Interviewer: The target is a Sel1 repeat family protein from an unclassified Pseudanabaena: MSNLQNGLALFQSGEYSQSFDMLLPLAEEGNAEAQSVIGCIYELGLGKDIDMNKAIYWYEKSAAQDHIIALNNLANIFMYLYREGLIDTNKAVNLYRKAAELGMAPSQYMIGKIYLEGIGLDVNETEAVKWLKLASANDFEPAKTMLSSILSSSA

The starting minibinder is: MKKKKKGVSPEELRELVKEEQEKLRKKYKDDDDDDDFEPGYITLELEDEDGEPYAREIPVLKKKK

Predicted starting complex, target first:
């Protein structure tokens, strides 16, 4: 039994400091699950003070291994956090696209919205509808709403 | 002029995470073997400053079956 499962159980039970201590060596060894949890700990201030630079550091290591949690959550940081130097729309788009290609419905919705609204790239309604259909088929309700609105105005 | 609403605060996000973790604790309180669990995630549906939806993923242990 690795410490990964124990560290995740501690995280889920709310024992965040113990979870961090157990997961940090695994994250340093390259475990993508441990890296994503440590990223969450720093992003949300769970048992530690919020530290967005450390959150980005650990999420980037996990995202480089195509870990879906890290891809989506790091994209959110670069898309929505308003601290100077953190917003980077091009990085966010690339991360959402990777997560969307891996089948993550919220990211499929986000890349669809990006194409529909031209956020950091040219508007492309055909691509937007493609991604929104995938997110809708994966039961992400905001995608169903947006797709329905687009199709009804096209008629 | 700036007319912006803040999204979900860090304190609200922490409380949402704790609530979801408590739901999972209650869901699995009668399970007797941690070998039946694997890494997974749950999705929190949130709204940005403009009221537009987005999602955040929280690491969890999920039952394999």
């Amino acid at each position: 039994m690795s410490n990964l499962q124990n560290g995740l159980a501690l995280f889920q039970s709310g024992e965040y400091s113990q979870s961090f201590d157990m997961l940090l060596p695994l994250a340093e060894e390259g475990n993508a699950e441990a890296q994503s949890v440590i990223g969450c700990i720093y992003e949300l201030g769970l048992g530690k003070d919020i530290d967005m630079n450390k959150a980005i550091y650990w999420y980037e290591k996990s995202a480089a291994q195509d870990h879906i949690i890290a891809l989506n959550n790091l994209a959110n940081i670069f898309m929505y956090l308003y601290r100077e130097g953190l917003i980077d729309t091009n990085k966010a788009v690339n991360l959402y696209r990777k997560a969307a290609e891996l089948g993550m419905a919220p990211s499929q919705y986000m890349i669809g919205k990006i194409y529909l609204e031209g956020i950091g790239l040219d508007v492309n309604e055909t691509e937007a509808v493609k991604w929104l259909k995938l997110a809708s088929a994966n039961d992400f309700e905001p995608a169903k709403t947006m797709l329905s609105s687009i199709l009804s105005s096209s008629a | 002029m700036k007319k912006k609403k803040k999204g979900v605060s860090p304190e609200e996000l922490r409380e949402l995470v704790k609530e979801e973790q408590e739901k999972l604790r209650k869901k699995y309180k009668d399970d007797d073997d941690d070998d039946d669990f694997e890494p997974g995630y749950i999705t929190l549906e949130l709204e940005d400053e403009d009221g537009e939806p987005y999602a955040r993923e929280i690491p969890v242990l999920k039952k394999k079956k």

Designer: All structures and binding changes here are computed, not confirmed by measurement.

Interviewer: Is the binder with Leu24Ala and Gly40Tyr predicted to bind more tightly than the starting design?

Designer: No, far less tightly, so both replacements are dropped. Leu24 rests against target Gln12, which alanine hardly reaches, and Tyr40 finds no lasting partner. Either could be responsible.

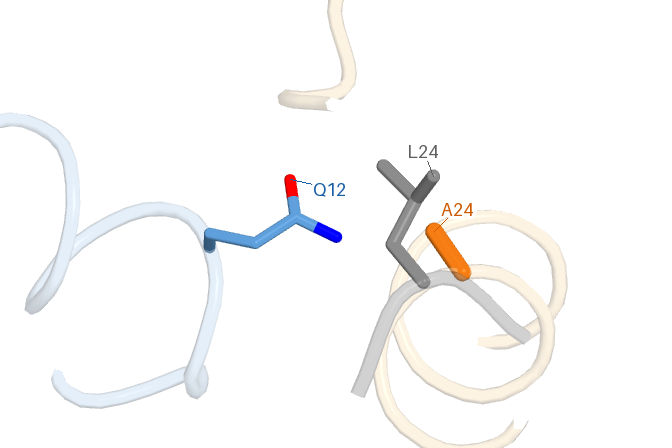
Leu24Ala near target Gln12, with the old side chain gray, the new one orange and target residues blue. Only one of the repeated predictions is pictured each time, with dashes for its possible hydrogen bonds; the text counts only contacts that most of the models share.

Interviewer: Would Pro39Ala with Glu57Lys be a step backward?

Designer: More like standing still, by prediction, so neither stays. Ala39 keeps target Glu33 but loses Leu8. Lys57 trades target Met104 for Ile68 and retains the backbone hydrogen bond to Asn73, suggesting that a negative charge is unnecessary here.

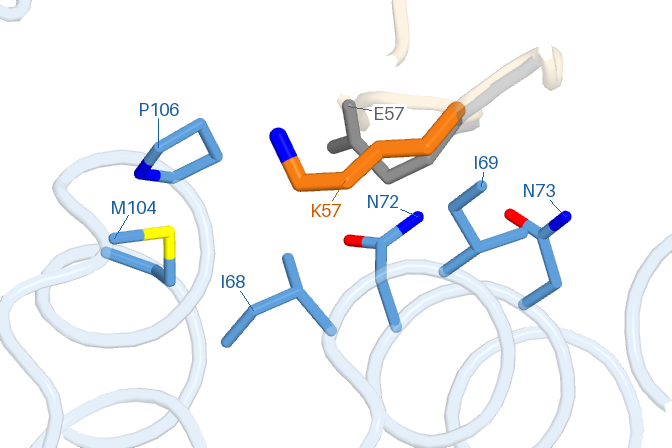
Glu57Lys among target Ile68, Ile69, Asn72, Asn73 and Met104.

Interviewer: How would you classify Lys4Pro with Glu57Ile?

Designer: Strongly affinity-enhancing in the predictions, making this the best design so far. In the binder's loop, Pro4 reaches target Ile87, where lysine had no stable contact. On the second strand, Ile57 keeps glutamate's contacts with target Ile69, Asn72, Asn73 and Met104. A nonpolar side chain plausibly suits Ile69 and Met104 better, though the credit cannot be divided.

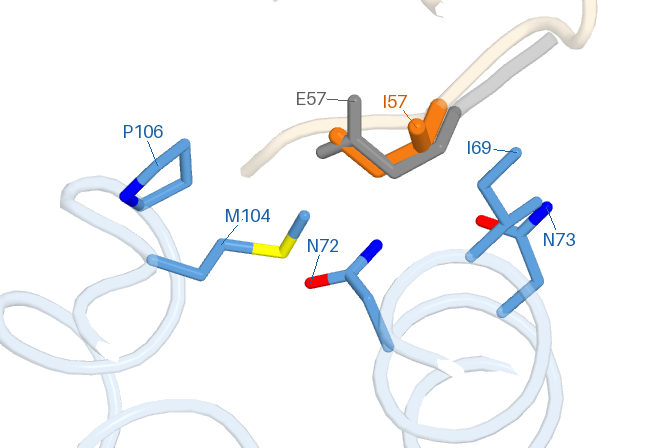
Glu57Ile among target Ile69, Asn72, Asn73 and Met104.

Interviewer: Does adding Gly7Lys and Pro53Ile weaken or strengthen the modelled grip?

Designer: It weakens it greatly, so both are discarded. Lys7 only grazes target Tyr80, and Ile53 meets target Tyr109 and Pro142 as proline does. Binder Arg56 loses its hold on target Tyr59 and Asn73, but contacts at the replaced positions explain little.

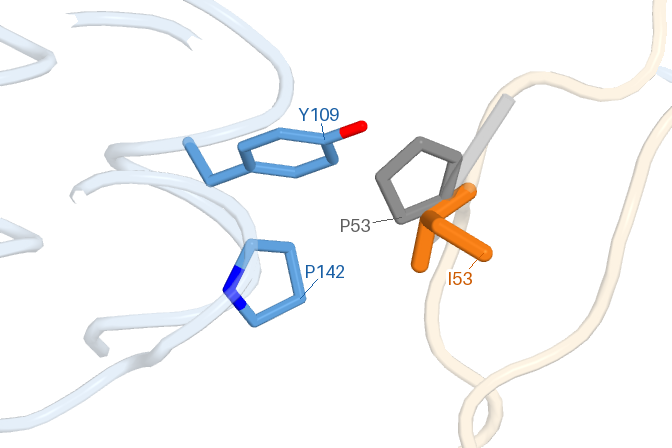
Pro53Ile beside target Tyr109 and Pro142.

Interviewer: Should I expect Pro4Ile with Thr43Ser to boost binding?

Designer: No, expect a steep decline, and neither is kept. Ile4 loses proline's contact with target Ile87, while Ser43, like threonine, just brushes target Pro106. Proline's rigidity may help position the loop, but serine could also destabilize the first strand.

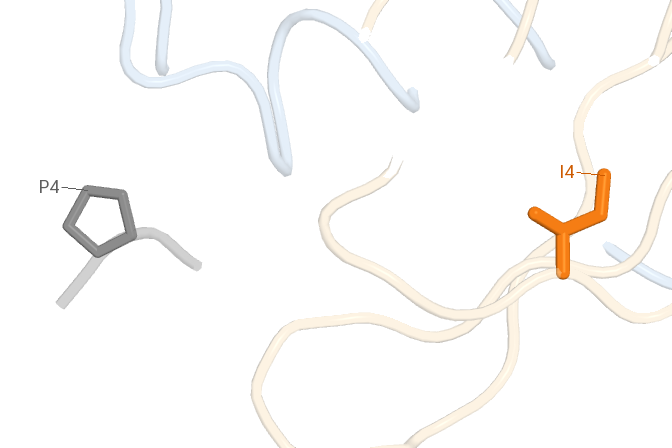
Pro4Ile, with the old binder laid onto the new pose.

Interviewer: Is binding preserved with Glu52Tyr and Arg56Pro?

Designer: No, predicted binding is sharply reduced, and the variant is set aside. Tyr52 lies against target Glu117 and Ile119 but gives up a salt bridge to Lys113. Pro56 forfeits arginine's salt bridge to target Glu43 and hydrogen bond to Tyr59. Lacking a backbone NH, proline may also disrupt the strand.

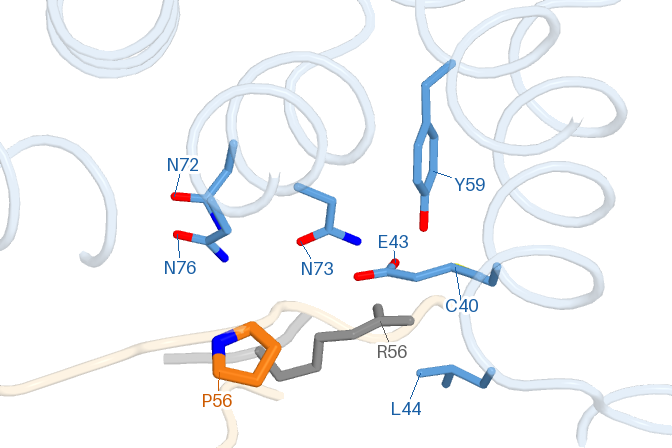
Arg56Pro near target Glu43, Tyr59, Asn72, Asn73 and Asn76.

Interviewer: Does the variant with Met1Asn and Ile57Val bind more tightly in the model than the best design so far?

Designer: No, about as tightly, so it is not adopted. Asn1 loses a contact with target Gly120. Valine, also branched and nonpolar, keeps all of isoleucine's partners, so the smaller side chain seems sufficient.

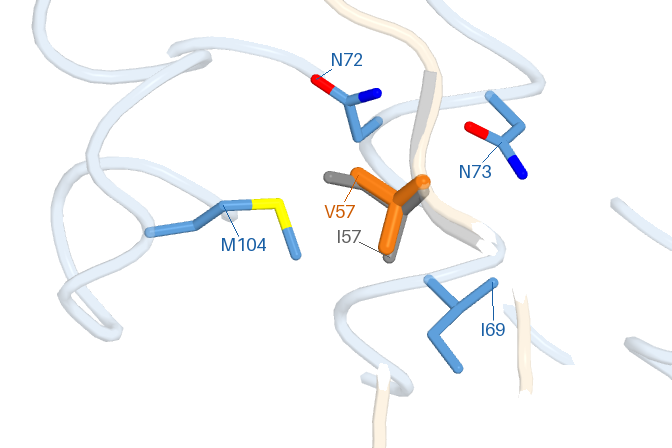
Ile57Val among target Ile69, Asn72, Asn73 and Met104.

Interviewer: Would Val8Pro with Tyr54Leu set the binder back?

Designer: Yes, computed binding worsens, so both go. Binder position 8 only skims target Tyr82 either way. On the second strand, Tyr54 spans target Asn76 and Tyr80, whereas leucine keeps only Tyr80. The broad ring may fit that surface better.

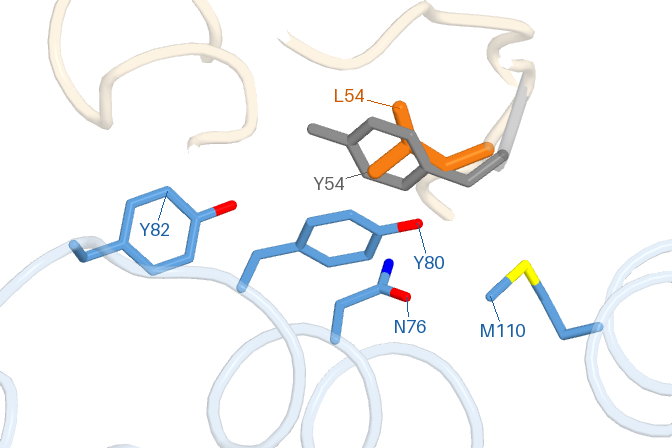
Tyr54Leu near target Asn76 and Tyr80.

Interviewer: Is Lys6Arg with Ala55Met predicted to be affinity-enhancing, affinity-reducing or neutral?

Designer: Strongly affinity-reducing, so neither carries forward. Arg6 loses the loop's packing against target Leu81. Ala55 nestles against target Pro106, and methionine additionally reaches Tyr109, Met110, Phe140 and Pro142, while binder Pro53 loses Tyr109. The extra bulk may crowd a close-fitting strand, despite the added contacts.

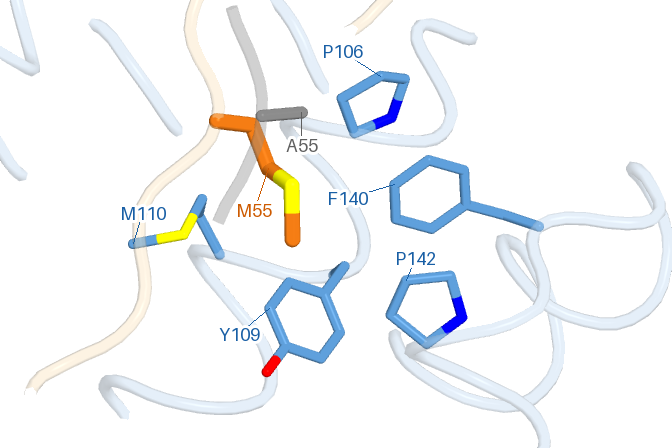
Ala55Met among target Pro106, Tyr109, Met110, Phe140 and Pro142.

Interviewer: What do Ser9Pro and Arg56Tyr do to the predicted grip?

Designer: They strengthen it, joining Pro4 and Ile57 in the best design so far. Tyr56 exchanges arginine's salt bridge to target Glu43 for a hydrogen bond, still bonds to Tyr59, and adds packing against Glu43 and Leu44. Its hydroxyl and ring seem suited to this partly polar, partly greasy site. Neither Ser9 nor Pro9 holds the target, but proline could contribute by stiffening the loop.

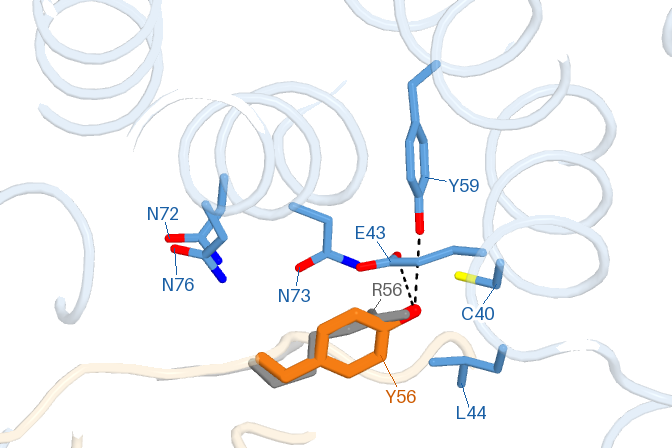
Arg56Tyr among target Glu43, Leu44, Tyr59 and Asn73.

Interviewer: Is a boost likely from Lys18Tyr with Tyr41Trp?

Designer: No, expect little change, so the design stays as it is. On the helix, Tyr18 keeps target Tyr16 and adds Leu46. On the first strand, Trp41 keeps target Ile69 and Met104 but loses Ile68. Gain and loss may cancel.

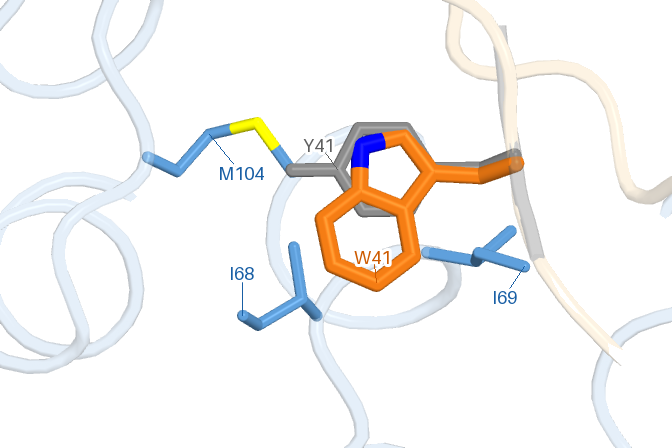
Tyr41Trp near target Ile68, Ile69 and Met104.

Interviewer: Does binding hold up with Met1Phe and Phe37Leu?

Designer: Yes, it is essentially preserved in the model, though neither is retained. Binder position 1 has no persistent contact before or after. Position 37 bonds to target Gln5 through its backbone, which leucine can do too.

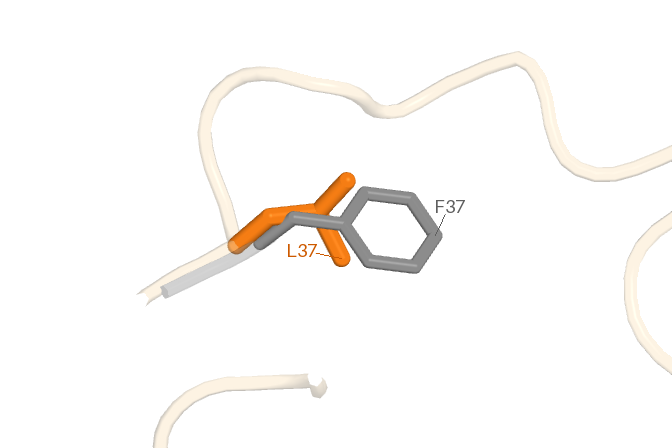
Phe37Leu on the binder.

Interviewer: Do Leu24Lys and Tyr54Arg give tighter predicted binding?

Designer: No, looser, so both are left out. Lys24 loses target Gln12, and Arg54 keeps target Tyr80 but loses Asn76. This echoes the earlier Ala24 and Leu54 variants, suggesting that the original packing matters, though neither position is changed alone.

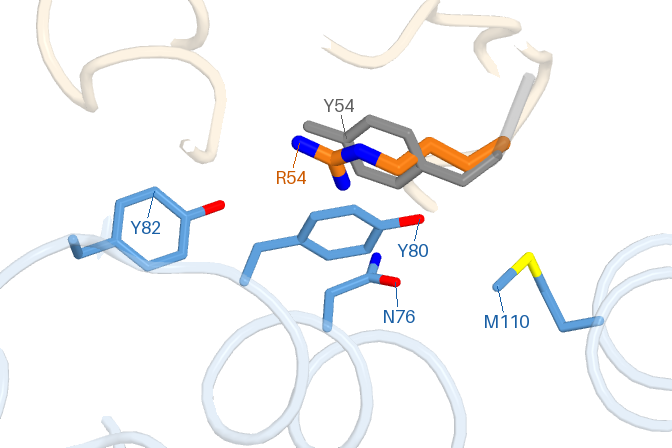
Tyr54Arg near target Asn76 and Tyr80.

Interviewer: Would Glu11Gln with Pro53Ser be a step backward?

Designer: No, predicted binding stays about level, and the design is unchanged. Gln11 still meets target Ile50. Ser53 keeps target Tyr109 and Pro142 and adds a backbone hydrogen bond to Lys113, so proline appears dispensable there.

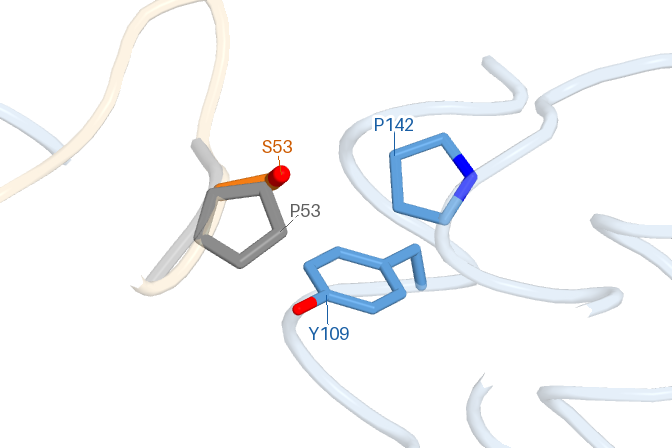
Pro53Ser beside target Tyr109 and Pro142.

Interviewer: How would you class Glu11Asn with Phe37Ile?

Designer: Neutral for computed affinity, so neither is taken up. The shorter Asn11 scarcely reaches target Ile50, suggesting that contact matters little. Ile37 preserves the backbone bond to target Gln5.

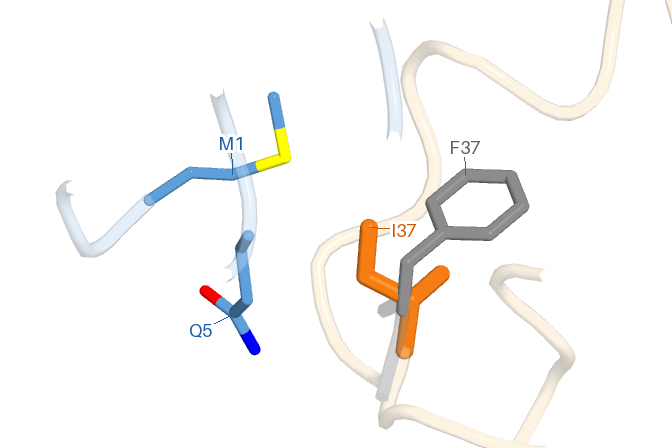
Phe37Ile near target Met1 and Gln5.

Interviewer: Do Arg14Pro and Gln21Ile weaken or strengthen the modelled grip?

Designer: They weaken it severely, and both are dropped. Pro14 still touches target Leu44 but loses the hydrogen bond to its backbone and the contact with Leu46. Ile21 sits against target Phe11, Gln12 and Tyr16, without glutamine's hydrogen bonds to the Phe11 backbone and Tyr16. Proline may also distort the helix, and the binder's loop lets go of target Leu81 and Ile87.

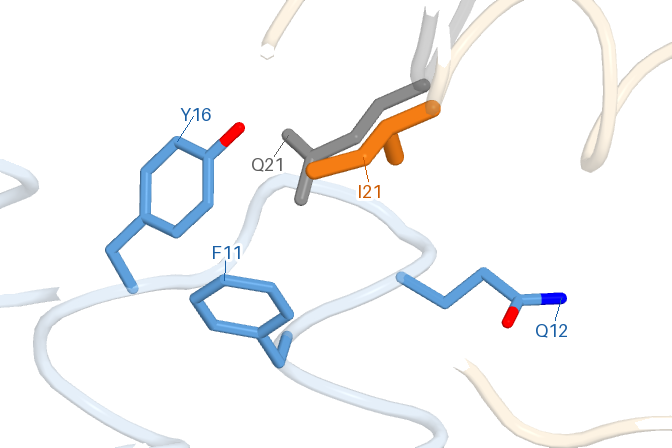
Gln21Ile among target Phe11, Gln12 and Tyr16.

Interviewer: Which design comes out best overall?

Designer: The one carrying Lys4Pro, Ser9Pro, Arg56Tyr and Glu57Ile, predicted to bind far better than the start: MKKPKKGVPPEELRELVKEEQEKLRKKYKDDDDDDDFEPGYITLELEDEDGEPYAYIIPVLKKKK

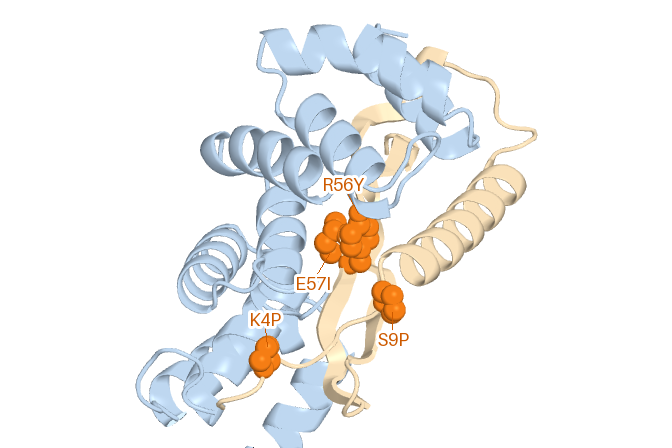
The final complex, with the target pale blue, the binder pale orange and side chains that differ from the start as orange spheres.

Interviewer: What does this target want from a binder?

Designer: The predictions favor a strand whose backbone, at binder positions 55 and 57, hydrogen-bonds to target Asn72, Asn73 and Asn76. Along it, they favor an aromatic ring at 54, a small side chain at 55, tyrosine at 56 for target Glu43, Leu44 and Tyr59, and a branched nonpolar residue at 57 for target Ile69 and Met104.

On the binder's helix, they favor hydrogen-bonding Arg14 and Gln21 alongside nonpolar Leu24, and in the preceding loop, prolines at 4 and 9. Positions 1, 11 and 37 look tolerant. They disfavor proline at 14 or 56, bulk at 55, and giving up hydrogen bonds for packing alone. Because the replacements come in pairs, each single-position preference remains an inference.